Designing a minibinder against an ABC transporter ATP-binding protein

The surface covered by the binder is made mostly of helices and loops, where aromatic and aliphatic side chains lie among charged ones. It belongs to the ATP-binding protein of an ABC transporter from the Terrabacteria group.

Target sequence: MEQLLVKDLSIGYEHHVLHSSITFSIQKKDYLCVIGENGSGKSTLLKTLLGLIPSLSGTIHFDPKVTIGYLPQQRNIQADFPASVKEVVLSGFIAQLKWRPFYSQKEKEKAYFFMKKMGIDSFCDKTFATLSGGQQQRVLLARALCASQELLFLDEPTAGLDEQVTHELYSLIDELNQTEGMTIVMITHDRQYALKRASHILSFEKDFFFGKKEDYLGEKE

Starting design, a minibinder of 86 residues: DEEEEEEEREDRKLEEKADEAREEFSEIRERRRRNPGSPDEEIREAFEKLFEKIHKLLIKVDMKFNFSLLRIARRVLREFIKEYRR

Backbone model:
Amino acid sequence: MEQLLVKDLSIGYEHHVLHSSITFSIQKKDYLCVIGENGSGKSTLLKTLLGLIPSLSGTIHFDPKVTIGYLPQQRNIQADFPASVKEVVLSGFIAQLKWRPFYSQKEKEKAYFFMKKMGIDSFCDKTFATLSGGQQQRVLLARALCASQELLFLDEPTAGLDEQVTHELYSLIDELNQTEGMTIVMITHDRQYALKRASHILSFEKDFFFGKKEDYLGEKE
Amino acid sequence: DEEEEEEEREDRKLEEKADEAREEFSEIRERRRRNPGSPDEEIREAFEKLFEKIHKLLIKVDMKFNFSLLRIARRVLREFIKEYRR
């Protein structure tokens, strides 16, 4: 069963089409890497899929049973952010609150569990903005895990991080896909990582491509 | 740049929707105050429709990582739930 089906999608801004005829699907446990040059429309695609900006045309269908976690591009996070790490992680439960005014004890316990899993539980009372870039990304990943144990959208999660921190973050994300069975959609310029790890590639490079990584590599010869 | 302009436009739309929700909440409270014998069904339906608007707004604010607005929106939502249960 498809978790996401996209047909004939056009993305861009009201009178400026970035890409058209985007068609792809995502199955449970897929690891899709979206690659392309800066400015090619990768983040615009992600924002369009999440409903943050409108599509120009086409259809987007999520399985209604699938919840979504989102790690936004880091440039949108660091300015004017006085919240504690704990507050940031707990905000991942916003969609689940419905008519409840406060987080439940179980949700607080889950938040702490994900903070431990990401190795940032000792910072839970610290201000998010004071953390290193790598620590901030781990906090945001914990937040995304609070929102969903099924499908994660990650927008350039390793951008601006040093090589060792990047490697550690990739290992955490790989574990989520391989061991926890989560579906991953990652926007990245790290082509080497994408070609090494992804199950599927969505490429905006020369020609639009969507398919299994092996098929993408076969076309490159 | 054009992406930054689109983000600013979306932020203005979110703020406009927040203002509309606050105004609608005030109108519902005024209706309840003026008509204390009103059938619960009419007031309940009005609250539930507004709740869906506020919930959708809250999710979008959270996804844009505007945590300052998120704190305000959550405070308003708690007051809304309190009024609904009264």
């Amino acid at each position: 069963m498809e978790q996401l089906l996209v047909k004939d999608l056009s993305i861009g801004y009201e009178h400026h089409v970035l890409h058209s005829s985007i068609t792809f699907s995502i199955q449970k446990k897929d690891y899709l890497c979206v690659i392309g040059e800066n400015g090619s429309g990768k983040s615009t695609l992600l924002k369009t899929l999440l409903g943050l900006i409108p599509s120009l045309s086409g259809t987007i269908h999520f399985d209604p049973k699938v919840t979504i976690g989102y790690l936004p591009q880091q440039r949108n996070i660091q300015a004017d952010f006085p919240a504690s790490v704990k507050e940031v992680v707990l905000s991942g439960f916003i969609a689940q609150l419905k008519w409840r005014p406060f987080y439940s004890q179980k949700e607080k316990e889950k938040a702490y569990f994900f903070m431990k899993k990401m190795g940032i539980d000792s910072f839970c009372d610290k201000t998010f903005a004071t953390l290193s870039g790598g620590q901030q990304q781990r906090v945001l990943l914990a937040r995304a895990l609070c929102a969903s144990q099924e499908l994660l959208f990650l927008d350039e999660p390793t951008a601006g991080l040093d090589e060792q921190v990047t490697h550690e973050l990739y290992s955490l994300i790989d574990e989520l896909n391989q061991t926890e069975g989560m579906t991953i959609v990652m926007i990245t310029h790290d082509r080497q990582y994408a070609l090494k790890r992804a199950s599927h590639i969505l490429s905006f490079e020369k020609d639009f491509f969507f398919g299994k990584k092996e098929d993408y590599l076969g076309e490159k010869e | 740049d054009e992406e930054e302009e689109e983000e600013e436009r979306e932020d203005r739309k979110l703020e406009e929707k927040a203002d509309e929700a606050r105004e609608e909440f005030s109108e519902i409270r005024e209706r309840r105050r003026r008509n204390p014998g009103s059938p619960d069904e009419e007031i309940r339906e009005a609250f539930e429709k507004l709740f869906e608007k506020i919930h959708k707004l809250l999710i979008k604010v959270d996804m844009k990582f505007n945590f300052s607005l998120l704190r305000i929106a959550r405070r308003v939502l708690r007051e809304f739930i309190k009024e609904y249960r009264r």

The binder has three helices. Helix 1 lies by target Y13 and K47, while helices 2 and 3 cover the region around target I94 and the loop carrying target W99. All structures and binding outcomes here are computed predictions, not measurements. Each variant is made from the best design so far and compared with it.

1. The predicted effect of S68R on binding is strongly positive. The serine, in binder helix 3, has no lasting contact with the target, whereas arginine rests against target F81. Its long chain and flat, cationic tip suit an aromatic ring, which probably explains the gain. Nearby, binder F65 also picks up target F128. S68R is carried forward.

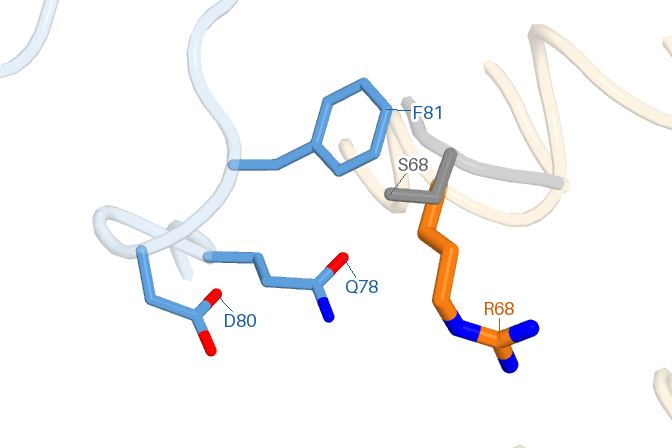
S68R beside target Q78, D80 and F81, with the old side chain gray, the new one orange and target residues blue. Throughout, dashed lines are the polar contacts of just the one model drawn; the description keeps to bonds found in a majority of the models.

2. Once I59V is made, the modelled interaction stays about as it is in the best design so far. Either side chain reaches target A95 from helix 2, so isoleucine's extra carbon seems dispensable. Binder E3 and H55 lose contacts at little apparent cost. The design keeps I59.

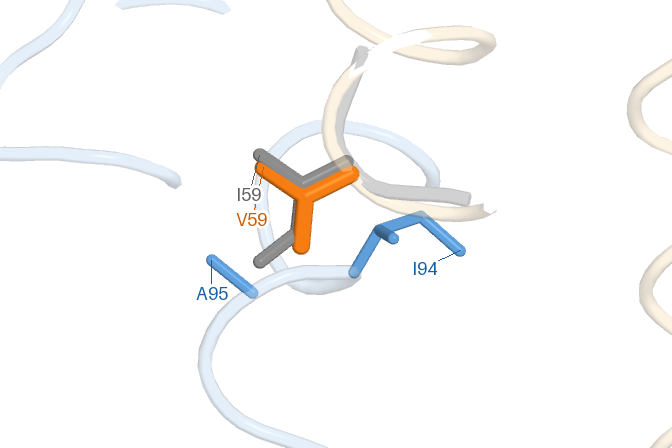
I59V next to target I94 and A95.

3. The binder is changed by F67V, and what follows is a severe impairment of predicted binding. From helix 3, phenylalanine covers target A83, E87, V88 and S91. The variant cannot be placed reliably on the target, so its contacts are unknown. Valine may be too short for this patch, and its branched shape is less suited to a helix. F67 stays.

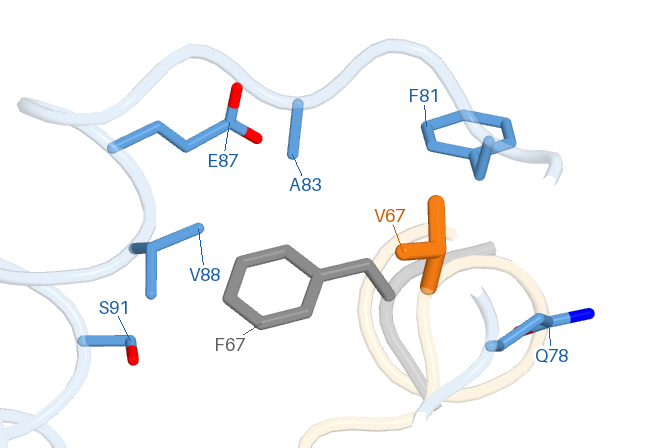
F67V, with the variant laid onto the earlier design's pose, among target F81, A83, E87, V88 and S91.

4. The effect of F51H/D62N on computed binding is positive. Both positions are in helix 2. Histidine keeps phenylalanine's contact with target K98 and W99, adding hydrogen bonds to W99 and the K98 backbone. Asparagine trades aspartate's salt bridge with target R143 for a hydrogen bond, and also bonds to the backbone of target S91, as an amide donor can. Either replacement could be responsible, and both are kept.

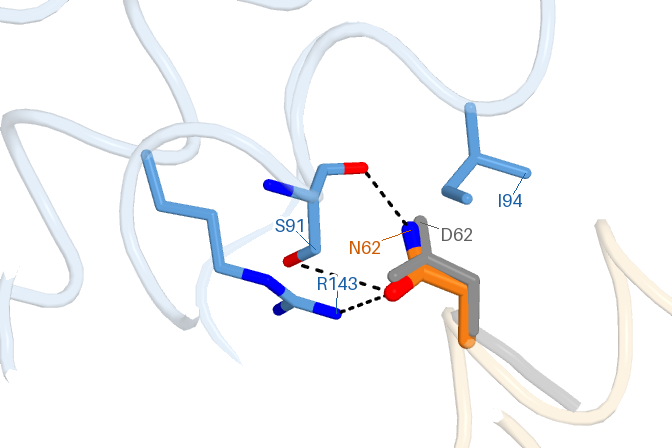
D62N with target S91, I94 and R143.

5. Once H51Y/I81M is made, the interaction is predicted to be undermined. Tyrosine still lies against target K98 and W99 and bonds to their backbones. Methionine, in helix 3, keeps target W99 but loses isoleucine's contact with target P101. Binder H55 also parts from target A95, and binder R85 loses its bond to the target W99 backbone. The pair may fit this loop less well, and it is dropped.

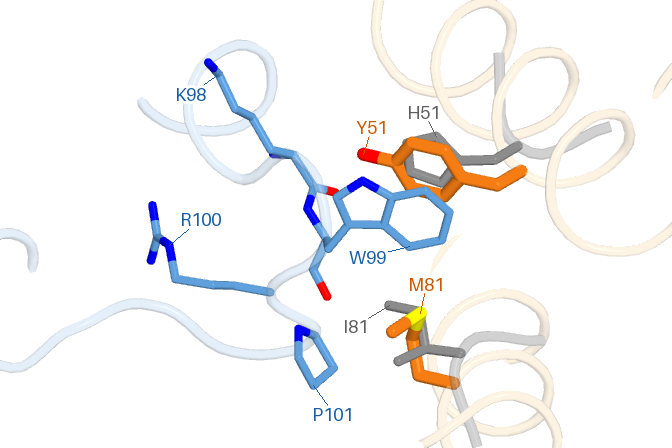
H51Y/I81M around target K98, W99, R100 and P101.

6. Changing the binder by L58A/R68H impairs modelled binding. Alanine in helix 2, though smaller, meets target I94, which leucine only grazes. Histidine, however, scarcely reaches target F81, where arginine sits firmly. That loss is the likelier cause in view of variant 1, although the replacements are not separated. Neither is retained.

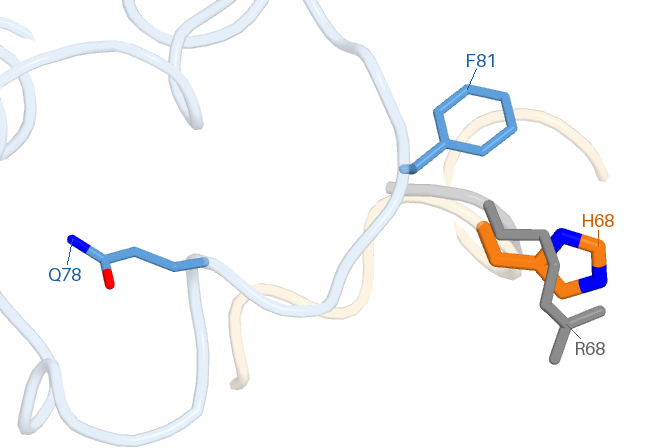
R68H near target Q78 and F81.

7. The expected effect of E7Q/R71E on binding is negative. Neutral glutamine in helix 1 gives up the salt bridge to target K47. In helix 3, glutamate still touches target F81 but loses arginine's salt bridge to target E87, putting like charges near each other. Each replacement removes a charge pair, so either may contribute. The binder keeps E7 and R71.

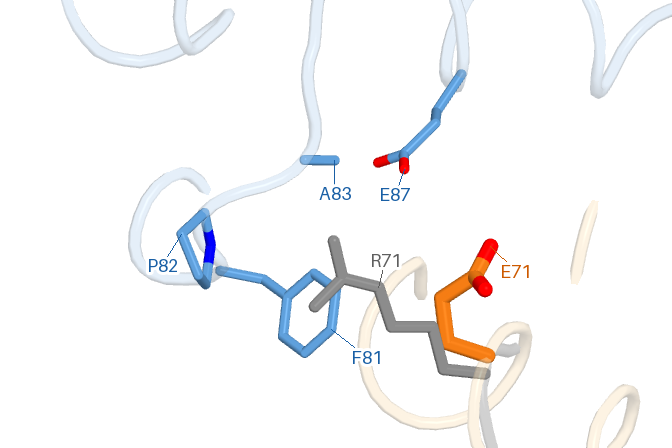
R71E beside target F81, P82, A83 and E87.

8. With I59P/F80Q in place, the predicted interaction is badly undermined. Beforehand, I59 touches target A95, and F80 in helix 3 touches target W99; afterwards there is no trustworthy arrangement of the complex to inspect. Proline lacks the backbone NH that a helix uses and may distort helix 2, while glutamine removes a hydrophobic ring. The variant is discarded.

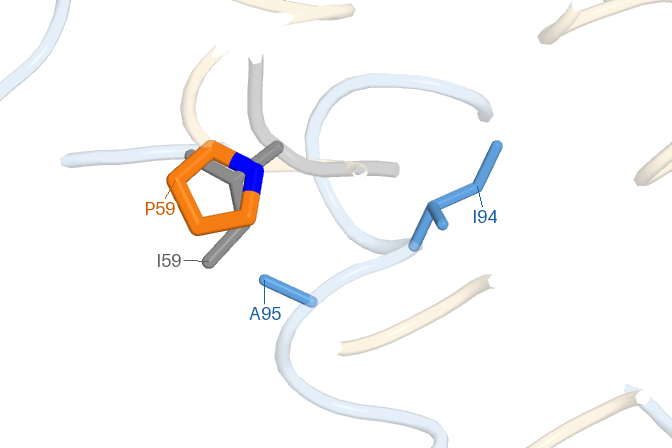
I59P by target I94 and A95.

9. The binder is changed by E6M, with no net effect on computed binding. Methionine lies against target Y13 from helix 1, just as glutamate does, which suggests that this contact needs no charge. Binder E2 gains target Y13 and binder E3 pairs with target K47, without evident benefit. E6 remains.

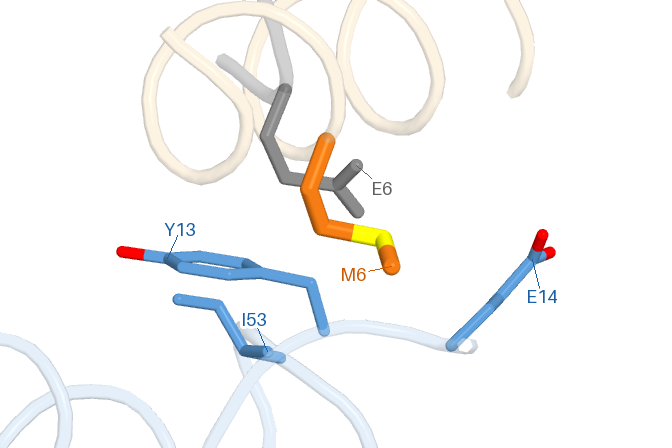
E6M, with the old binder laid onto the new pose, near target Y13, E14 and I53.

10. The effect of E7F/F65Y on predicted binding is negative. Phenylalanine at position 7 exchanges the salt bridge to target K47 for packing against target K47 and L52. In the loop between binder helices 2 and 3, F65 sits among target I77, V88, F128, L140 and R143. Tyrosine there bonds to target R143 and the target Y70 backbone but leaves V88 and F128, and binder N62 loses contacts with target S91. The new bonds apparently fail to repay these losses, and neither replacement is kept.

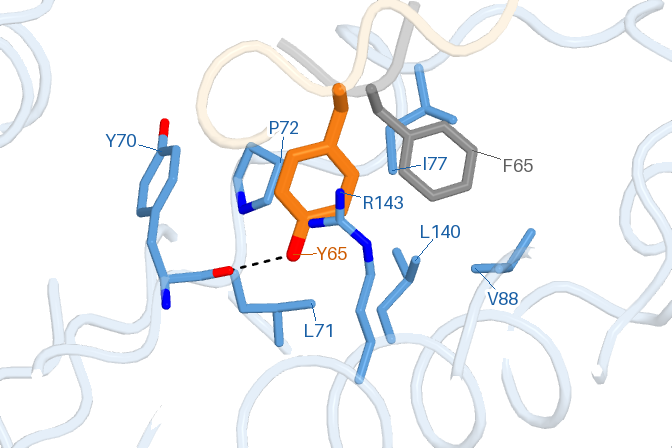
F65Y among target Y70, P72, I77, V88, L140 and R143.

11. Once R68E/Y84E is made, the modelled interaction is greatly weakened. Position 68 leaves target F81 and merely brushes target Q78, while position 84, further along helix 3, all but loses target W99. A carboxylate is a poor partner for the face of an aromatic ring, so both replacements plausibly hurt. The binder keeps R68 and Y84.

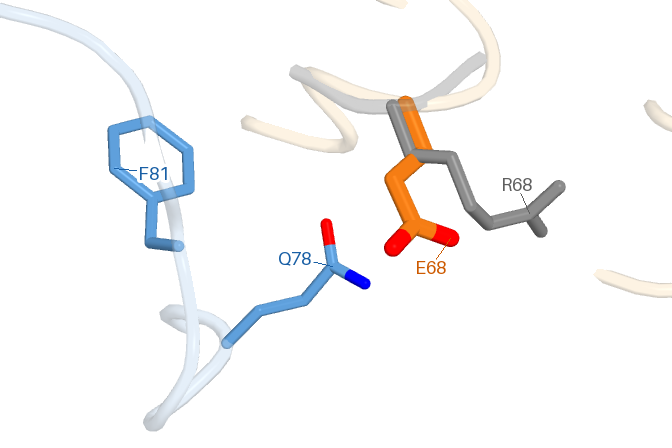
R68E with target Q78 and F81.

12. The binder is changed by E10I/K13R, and an enhancement of binding is predicted. In helix 1, glutamate only skims target I53, whereas isoleucine settles against target L52 and I53. Position 13 has no stable contact before or after. Binder E3 gains polar contacts with target R75 and N76, and binder E6 with target T44. The hydrophobic match is a plausible cause, though untested alone. Both replacements are carried forward.

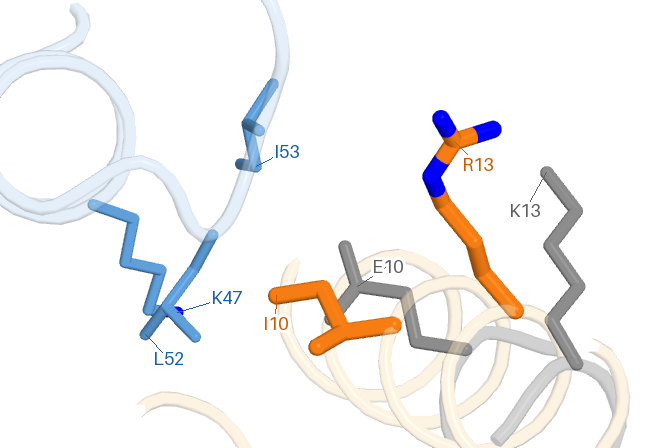
E10I/K13R near target K47, L52 and I53.

13. The computed effect of R9V/L70F on binding is neutral. Valine in helix 1 loses arginine's contact with target Y13. In helix 3, phenylalanine keeps leucine's contact with target I94 and extends to target S91, but binder N62 loses hydrogen bonds to target R143 and the S91 backbone. Gains and losses may cancel, and the best design so far is unchanged.

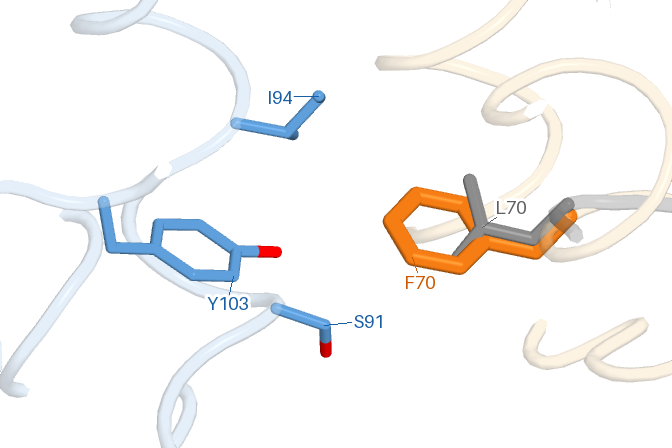
L70F beside target S91, I94 and Y103.

14. Once K60I/N62Y is made, the interaction is expected to be much weaker. Isoleucine in helix 2 loses lysine's hydrogen bond to the target G51 backbone and most of its contact with target L52. Tyrosine spreads over target S91, G92, I94 and R143, but of asparagine's hydrogen bonds only the backbone link to R143 survives. Bulk seems a poor substitute for these polar contacts, and the pair is set aside.

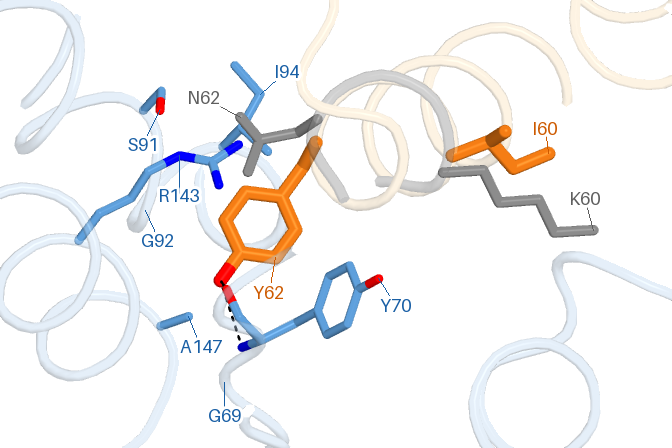
K60I/N62Y with target Y70, S91, G92, I94 and R143.

15. Changing the binder by L70F alone has no net effect on predicted binding. The ring again adds target S91, and binder H55 and L58 gain contacts with target I94, while binder N62 gives up the same hydrogen bonds as in variant 13. This exchange therefore appears to come from L70F itself. L70 stays in the best design so far.

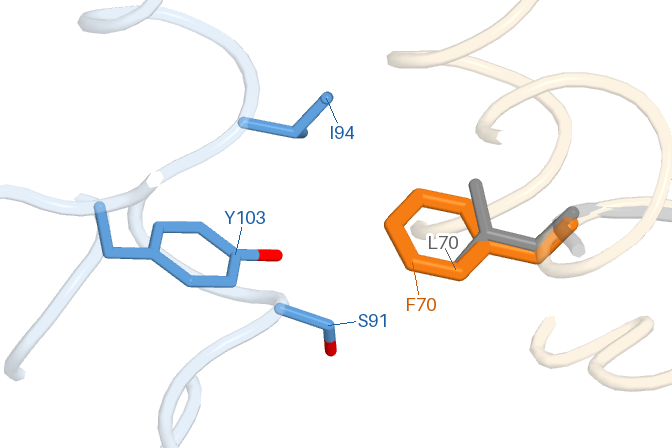
L70F alone, with target S91, I94 and Y103.

16. The effect of M63L/F67M/L70F/F80L on modelled binding is positive. Leucine at position 63, in helix 2, keeps target L52 and Y70 but leaves L50. Methionine at 67 holds target A83, E87 and V88 and exchanges S91 for F81, while phenylalanine at 70 adds S91 to its contact with target I94. Leucine at 80 still meets target W99. Since L70F alone is neutral, positions 67 and 70 may complement each other, but no single replacement can be credited. All four are kept.

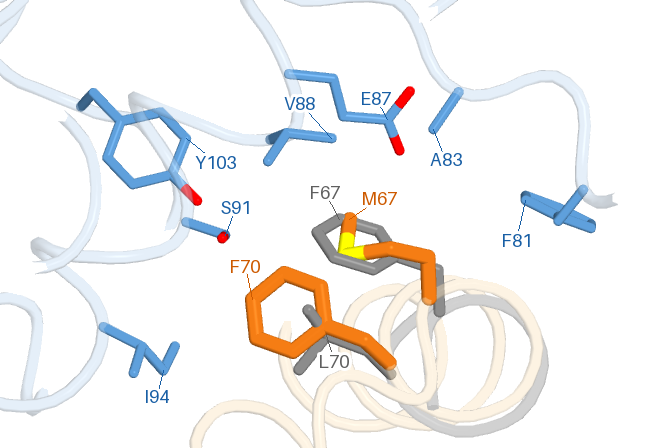
F67M/L70F among target F81, A83, E87, V88, S91 and I94.

Variant 16 is the best design overall. It carries E10I/K13R/F51H/D62N/M63L/F67M/S68R/L70F/F80L and is predicted to bind far better than the starting design, with a confidently modelled interface.

Final sequence: DEEEEEEERIDRRLEEKADEAREEFSEIRERRRRNPGSPDEEIREAFEKLHEKIHKLLIKVNLKFNMRLFRIARRVLRELIKEYRR

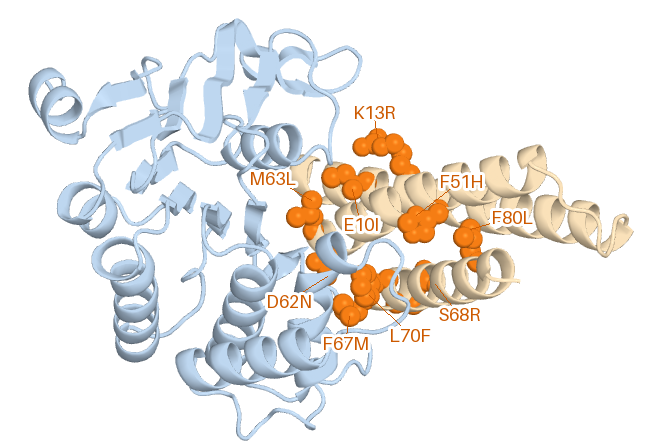
The whole final complex, with the target pale blue, the binder pale orange and side chains that differ from the start as orange spheres.

At the centre of this site, the predictions favor sizeable hydrophobic side chains: phenylalanine at binder position 65, among target I77, V88, F128 and L140, and phenylalanine or methionine at 67, over target A83 and V88. Beside them they favor arginine at 68 against target F81, the only gain traced to a single replacement. Position 62 appears to want a compact polar residue, such as asparagine, that bonds to target S91. Position 59 accepts isoleucine or valine, and 70 leucine or phenylalanine.

Toward the edges, the evidence comes mainly from combined replacements and is less certain. The favored designs surround target W99 with histidine at binder position 51 and nonpolar or aromatic residues at 80, 81 and 84. They put isoleucine at 10 against target L52 and I53, keep lysine at 60 by the target G51 backbone, and pair binder E7 with target K47 and binder R71 with target E87.

The predictions argue against valine at binder position 67 and, less directly, against proline within helix 2, glutamate facing target F81, E87 or W99, and tyrosine at binder positions 51, 62 or 65. An added contact is best judged together with the contacts it displaces.